Researcher: The target is the heme-degrading monooxygenase from Shouchella clausii: MVIVANKTLIRKGEGHKLVKRFDKIGKIEMQKGFLGLEVLVNAKEKEVDEVTISTRWETKADFHAWTKSEAFREAHSGRNARPDYILGNEIEFYDVEVVRMPIAQAQ

The starting design is a 93-residue minibinder: SRLVDVREAVKQPSTSLIDAYQNIMRAVDAEEARRKAAGEEDPEEVEEFYERFRDQVTTYFFQAEKLYGPSDNPEGIEVFKAKVRALIDELEQ

Predicted complex (target, then binder):
């Protein structure tokens, strides 16, 4: 299981603009091996806003198959305007070694 | 060279950032498959090399997409391709 995290640096006070772009589900939710998407806001006091788009996948191969898919193309096409509030980003790749889940309550 | 097909894919004209990225990634897949089929190298070392290369190219794509938009902005396409080309040059030293 892997996590691909797009850590985006945004002009202070404007992080909500990126968050809003993820209000609706898309075609990524139907991709093989997709396990979830989270939009993470770093609450630390900073000179910039930090918003991370994190996706989880059963395998890294499933992530790469998505990046070559029509669903990916559709999500990454159709706009020409460069957002002026985005300062930069870094991509982090994590291998998930351990997952601990809550224990379901007995009736 | 471990990146002959990839370098050729970078040279191809592209009408969008996503086209450039997907064509390069397909070339990475094809070049990896060919080197594994040749049987001259440890397949795990070949897989690790191309996996690290994919990670870096994917990083360059998302960075260009964030700063220049996801479509046919020529500046974003050239920034992305220049980054990939520089990575290839570094790895072939």

Where do they meet?

Modeller: Structures and outcomes here are computed rather than measured, with each effect resting on a model's assessment of the predicted interface. On binder helix 2, Ile18 and Tyr21 lie against target Phe72, Gln22 hydrogen-bonds to the target backbone, and Asp19 and Asp29 pair with target Arg73 and Lys68. On binder helix 3, Thr58, Phe61 and Phe62 cover a largely hydrophobic patch made of target Phe63, Phe72, His76, Ile91 and Phe93. The following binder loop meets the target loop around Arg79.

Researcher: Take p.Val4Ile + p.Ser71Gly. Binder Val4, in helix 1, has no stable contact, while loop residue Ser71 hydrogen-bonds to target Arg79 and Asn80. Is that a gain, a loss or neutral?

Modeller: Neutral in the prediction, so the starting design remains the incumbent, the best so far. Binder Gly71 only grazes target Arg79, suggesting that the serine's hydrogen bonds contribute little.

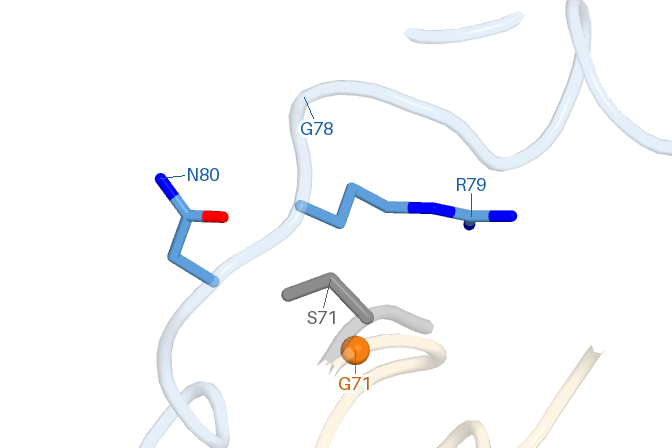
The p.Ser71Gly edit, with the old side chain gray, the new residue orange, and target Gly78, Arg79 and Asn80 blue. Each close-up shows one of several predicted models, with close polar atoms joined by dashes; a bond that most other predictions lack is treated as absent in the text.

Researcher: In p.Tyr21Ser + p.Leu67Val, the binder's tyrosine starts against target Thr67 and Phe72, and its helix 3 leucine meets target Arg82 and Ile86. Would this design be expected to bind less well than the incumbent?

Modeller: Yes, predicted binding is weaker. Binder Ser21 has no stable contact, and Val67 merely brushes target Ala81 and Arg82. Lost packing is a plausible cause, but either edit could be responsible.

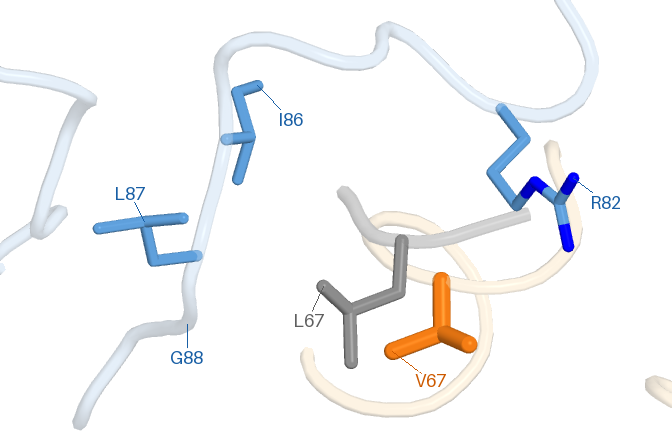
The p.Leu67Val edit beside target Arg82, Ile86, Leu87 and Gly88.

Researcher: Should p.Ile18Gln + p.Asp55Val + p.Ser71Tyr be avoided? Binder Ile18 touches target Phe72 and Arg73, binder Asp55 in helix 3 meets target Lys60 and Phe93, and binder Ser71 bonds to the target loop.

Modeller: Yes, predicted binding drops sharply. The binder cannot be placed reliably, so contacts offer no explanation. Losing a hydrophobic side chain and a salt bridge together might contribute.

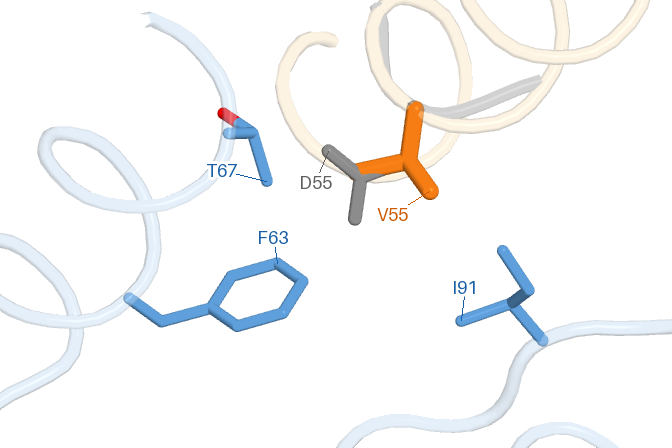
The p.Asp55Val edit, with the old binder overlaid on the new pose, near target Phe63, Thr67 and Ile91.

Researcher: How would you label p.Thr15Gly + p.Leu67Gln? Binder Thr15 is a loop residue without a steady partner. Binder Leu67 rests on target Ile86 and bonds through its backbone to target Arg82.

Modeller: Neutral for predicted binding. Binder Gln67 loses the packing but keeps the backbone bond, so the leucine side chain appears dispensable.

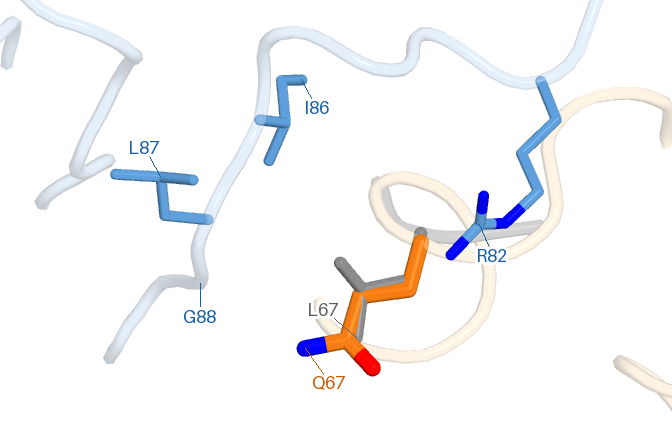
The p.Leu67Gln edit near target Arg82, Ile86, Leu87 and Gly88.

Researcher: Would p.Glu41Leu + p.Lys66Ser + p.Ser71Asp be expected to bind less well? Binder loop residue Glu41 has no stable contact, and Lys66 in helix 3 lies on target Ile86 and Asn89. Binder Ser71 bonds to target Arg79 and Asn80.

Modeller: No, better binding is expected, and this becomes the incumbent. Binder Ser66 hydrogen-bonds to target Asn89, Asp71 skims the target loop, and Leu41 stays unengaged. Binder Glu65 also gains a hydrogen bond to target His76. A short polar side chain may suit position 66, though no edit is isolated.

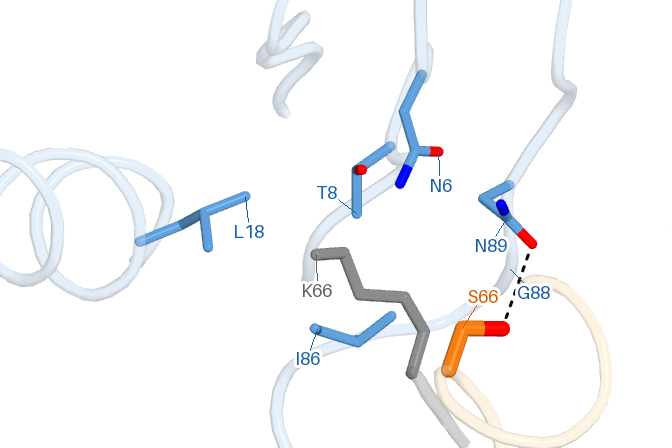
The p.Lys66Ser edit among target residues including Ile86, Gly88 and Asn89.

Researcher: On that background, should one avoid p.Tyr21Thr + p.Leu67Glu? Binder Tyr21 still lies on target Thr67 and Phe72, while binder Leu67 only brushes target Arg82 and Leu87.

Modeller: Not necessarily; the prediction is neutral. Neither new residue holds a contact, but binder Asp55 gains a hydrogen bond to target His64, which may compensate. Ring loss alone therefore seems insufficient to explain the earlier result with serine.

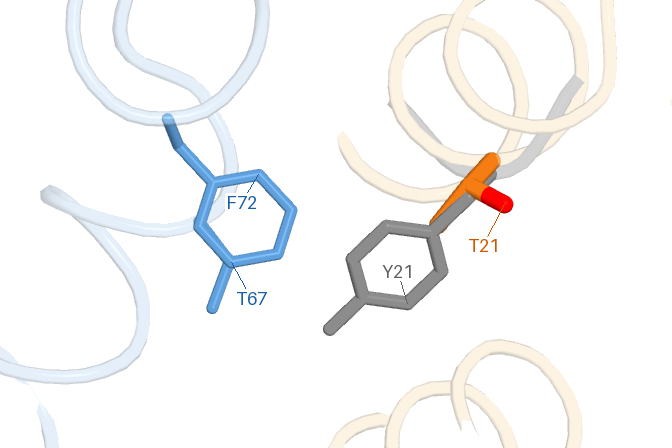
The p.Tyr21Thr edit opposite target Thr67 and Phe72.

Researcher: Then p.Tyr21Phe + p.Glu31Ala changes that same tyrosine and a helix 2 glutamate with no steady partner. Gain, loss or neutral?

Modeller: A predicted gain, and both edits join the incumbent. Binder Phe21 keeps the packing against target Thr67 and Phe72, while binder Ala31 makes no lasting contact. A ring without a hydroxyl may suit this fairly nonpolar spot, or alanine may stabilize the helix.

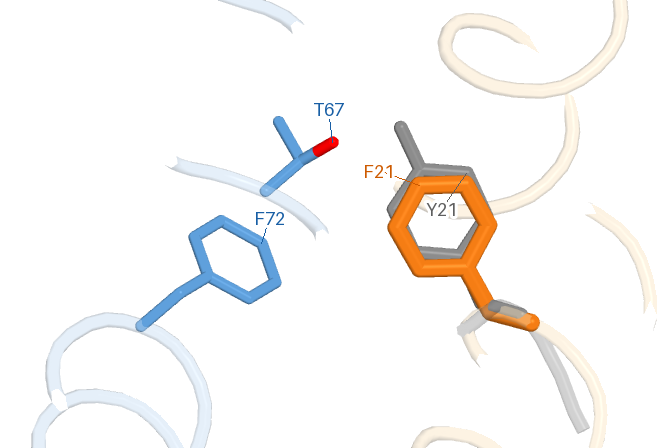
The p.Tyr21Phe edit opposite target Thr67 and Phe72.

Researcher: Would predicted binding be weaker with p.Ile18Val + p.Leu67Glu + p.Ala82Glu? The binder's isoleucine touches target Phe72 and Arg73, its leucine backbone bonds to target Arg82, and its helix 4 alanine has no stable contact.

Modeller: No, comparable binding is predicted, and the incumbent stays. Binder Val18 and Glu67 preserve those contacts, and Glu82 adds none. A smaller branched side chain seems sufficient at position 18.

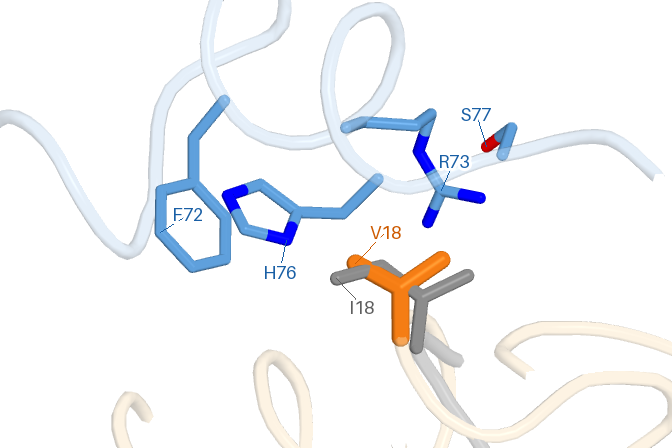
The p.Ile18Val edit beside target Phe72, Arg73, His76 and Ser77.

Researcher: Is p.Asp29Glu + p.Ser66Asn + p.Pro70Gly one to avoid? Binder Asp29 pairs with target Lys68, binder Ser66 meets target Gly88 and Asn89, and binder loop residue Pro70 rests on target His76.

Modeller: Yes, modelled binding drops. Binder Glu29 keeps the salt bridge and Asn66 still bonds to target Asn89, but binder Gly70 scarcely reaches target His76. Glycine may loosen a loop that proline restrains, although binder Met25 also loses its packing against target His64 and Lys68.

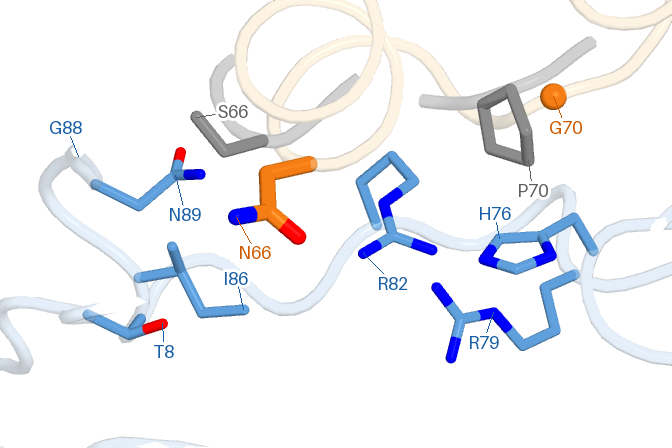
The p.Ser66Asn + p.Pro70Gly edits near target His76, Arg79, Arg82, Ile86 and Asn89.

Researcher: What label fits p.Asp42Ser + p.Glu45Asp? These binder residues, in a loop and helix 3 respectively, have no steady target partners.

Modeller: Neutral, as computed. Neither replacement engages the target, which probably explains the lack of effect.

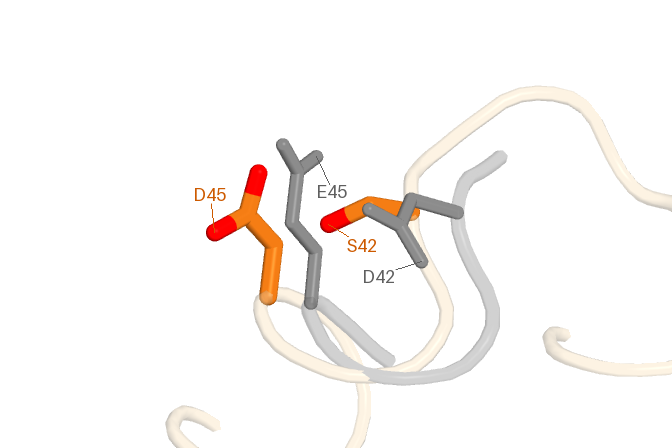
The p.Asp42Ser + p.Glu45Asp edits, with no target residue close enough to draw.

Researcher: Would p.Thr59Phe + p.Tyr68Gln be expected to bind less well? In binder helix 3, Thr59 now only grazes target Ile91 and Phe93, and binder Tyr68 brushes target Arg82.

Modeller: Yes, it is expected to bind less well. Yet binder Phe59 settles against target Glu90 and Ile91, and binder Gln68 hydrogen-bonds to target Arg82. These added contacts do not explain the loss.

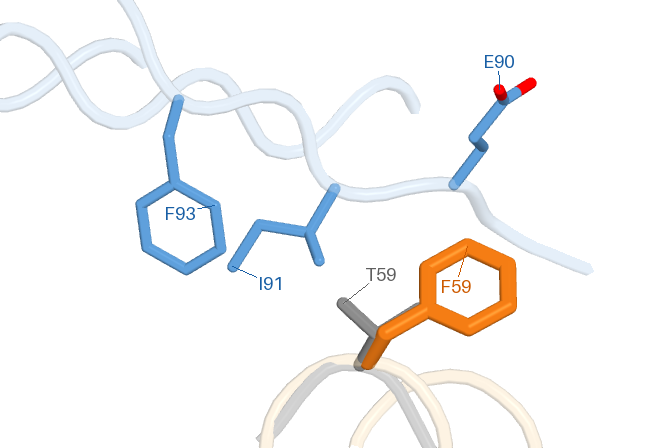
The p.Thr59Phe edit beside target Glu90, Ile91 and Phe93.

Researcher: Should p.Asp29Trp + p.Glu51Gln + p.Leu67Asp be avoided? The binder's aspartate forms a salt bridge with target Lys68, its helix 3 glutamate touches target Lys60, and its leucine backbone bonds to target Arg82.

Modeller: Yes, predicted binding falls. Binder Gln51 and Asp67 keep the old contacts, while Trp29 spreads over target Ala61, His64 and Lys68. That packing may not repay the lost salt bridge, but the glutamate design kept the bridge and also fell, so side-chain length or accompanying edits may matter.

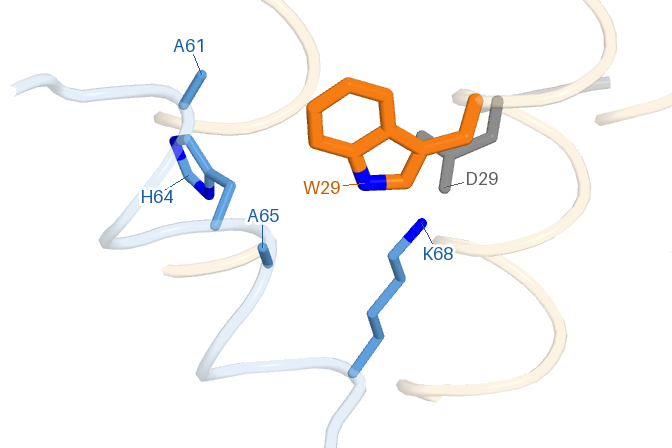
The p.Asp29Trp edit near target Ala61, His64, Ala65 and Lys68.

Researcher: Is p.Ile18Val + p.Asp55Gln a gain, a loss or neutral? Binder Ile18 touches target Phe72 and Arg73. Binder Asp55 pairs with target Lys60, bonds to target His64 and lies against target Phe93.

Modeller: A slight predicted gain, making this the incumbent. Binder Val18 keeps its packing, and Gln55 retains only target Phe93, while binder Glu51 takes over the bond to target His64. Since valine appeared earlier in a neutral design, an uncharged polar residue beside the aromatic ring may be what helps, though this is unproven.

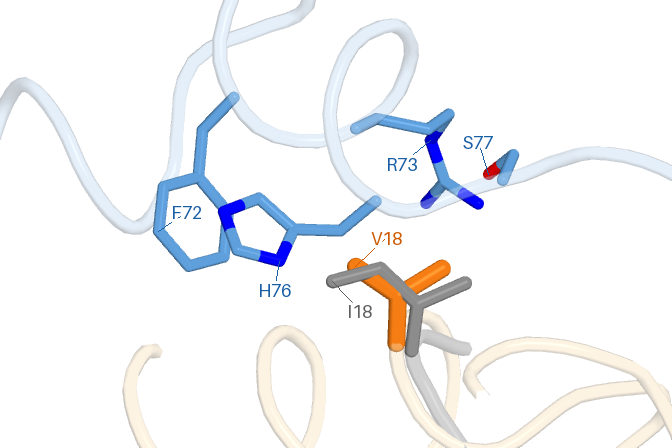
The p.Ile18Val edit with target Phe72, Arg73, His76 and Ser77.

Researcher: Would modelled binding be weaker with p.Arg54Tyr + p.Glu65Gln + p.Tyr68Trp? In binder helix 3, the arginine touches target His64, the glutamate bonds to target His76, and the tyrosine skims target Arg82.

Modeller: No, similar binding is predicted. Binder Tyr54 and Trp68 behave much like their predecessors, and Gln65 bonds to the backbone of target His76. Keeping the same partners probably accounts for the tolerance.

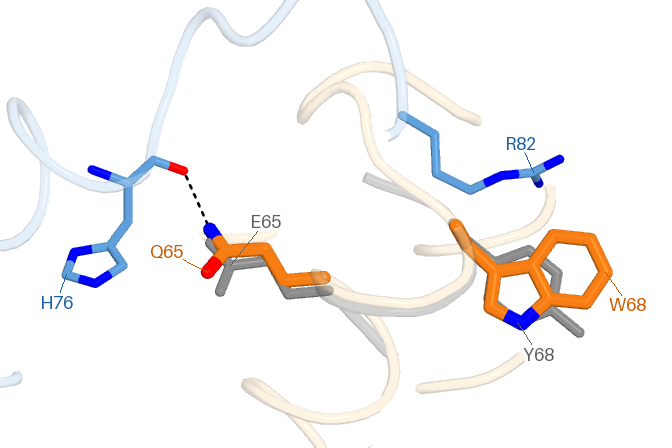
The p.Glu65Gln + p.Tyr68Trp edits beside target His76 and Arg82.

Researcher: Should one steer clear of p.Leu67Lys + p.Asn73Asp? Binder Leu67 has its backbone bond to target Arg82, and binder loop residue Asn73 has no lasting contact.

Modeller: Not necessarily; it is modelled as neutral. Binder Lys67 keeps the bond, and Asp73 adds a salt bridge to target Arg82. Competition from water may leave that charge pair worth little.

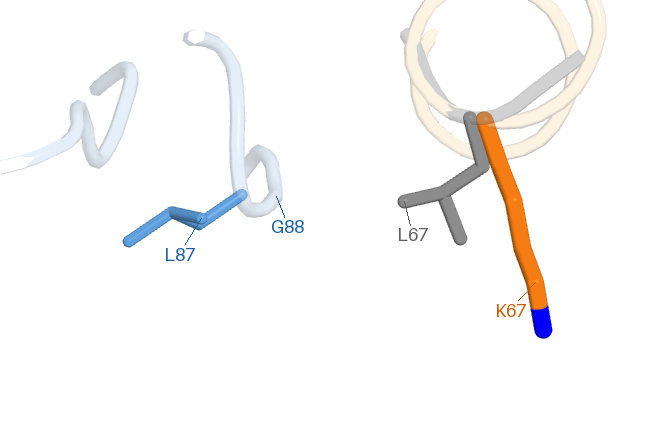
The p.Leu67Lys edit near target Leu87 and Gly88.

Researcher: How would you label p.Gln55Asp + p.Glu65Leu + p.Pro70Ser? Binder Gln55 touches target Phe93. Binder Glu65 and Pro70 both rest on target His76, the glutamate also hydrogen-bonding to it.

Modeller: A slight predicted loss. Binder Asp55 regains the salt bridge to target Lys60, binder Leu65 keeps its packing without the bond, and binder Ser70 shifts to target Ser77 and Arg79. A looser hold on target His76 could be responsible, as could the reversal at binder position 55.

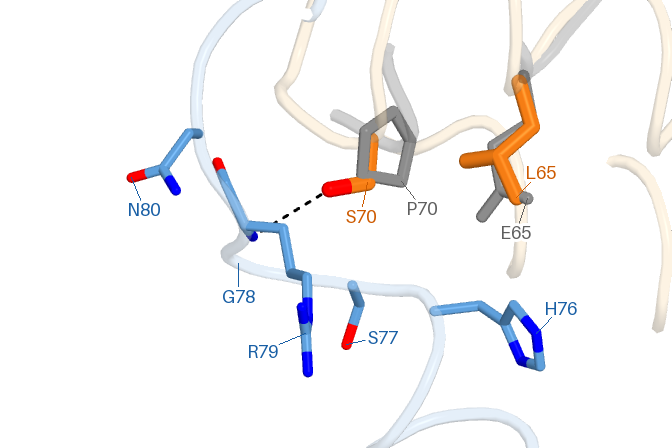
The p.Pro70Ser + p.Glu65Leu edits along target His76 through Asn80.

Researcher: Would p.Thr59Leu + p.Glu65His be expected to bind less well? Binder Thr59 lies on target Ile91, and binder Glu65 bonds to target His76.

Modeller: No, comparable binding is expected, so the incumbent stands. Binder Leu59 touches target Glu90 and Ile91, and binder His65 bonds to the backbone of target His76. Binder Asp19 and Gln22 lose their hold on target Arg73, perhaps offsetting the added packing.

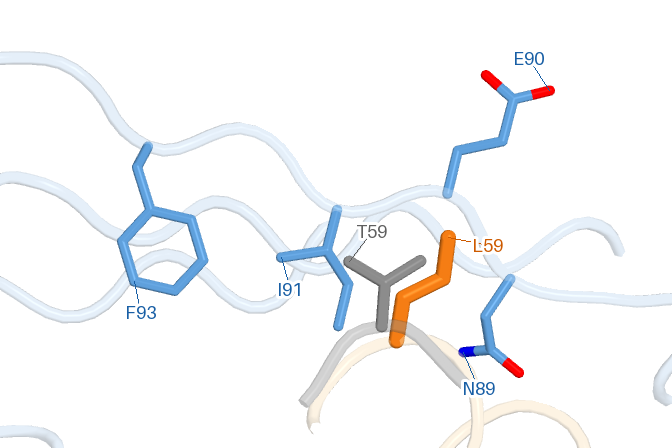
The p.Thr59Leu edit beside target Asn89, Glu90, Ile91 and Phe93.

Researcher: Which design is best overall?

Modeller: The one carrying p.Ile18Val + p.Tyr21Phe + p.Glu31Ala + p.Glu41Leu + p.Asp55Gln + p.Lys66Ser + p.Ser71Asp. It is predicted to bind far better than the start, with a confidently modelled interface. Its sequence is: SRLVDVREAVKQPSTSLVDAFQNIMRAVDAAEARRKAAGELDPEEVEEFYERFRQQVTTYFFQAESLYGPDDNPEGIEVFKAKVRALIDELEQ

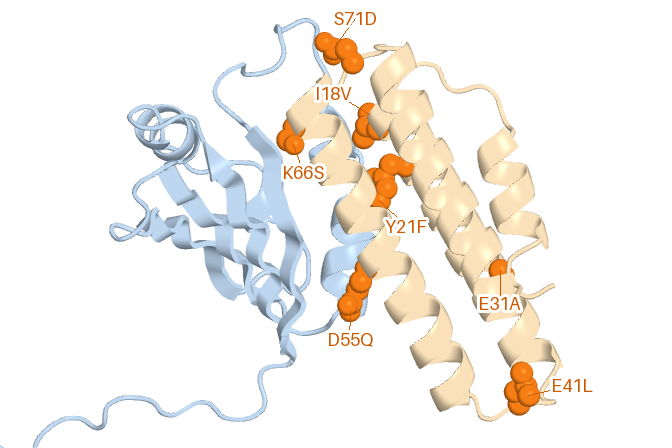
The whole final complex, with the target pale blue, the binder pale orange and side chains that differ from the start as orange spheres.

Researcher: What does this target want from a binder?

Modeller: The predictions favor a hydrophobic center, with binder Val18 or Ile18, Phe21, Phe61 and Phe62 around target Phe72, and binder Thr58 against target Phe63 and Phe93. Polar contacts surround it: binder Asp19 and Asp29 pair with target Arg73 and Lys68, and binder Gln22 and Gln63 bond to the target backbone. Of these binder positions, only 18, 21 and 29 are varied, so the case for the rest is structural.

The predictions also lean toward binder glutamine at 55, a hydrogen-bonding side chain at 65, serine at 66 and proline at 70, while position 67 accepts several long side chains. They disfavor the combinations that replace binder Asp29 or Pro70, pair Ser21 with Val67 or Phe59 with Gln68, and especially the one joining Gln18, Val55 and Tyr71. Because the edits come in groups, each single-residue preference is an inference, and extra contacts alone do not ensure better predicted binding.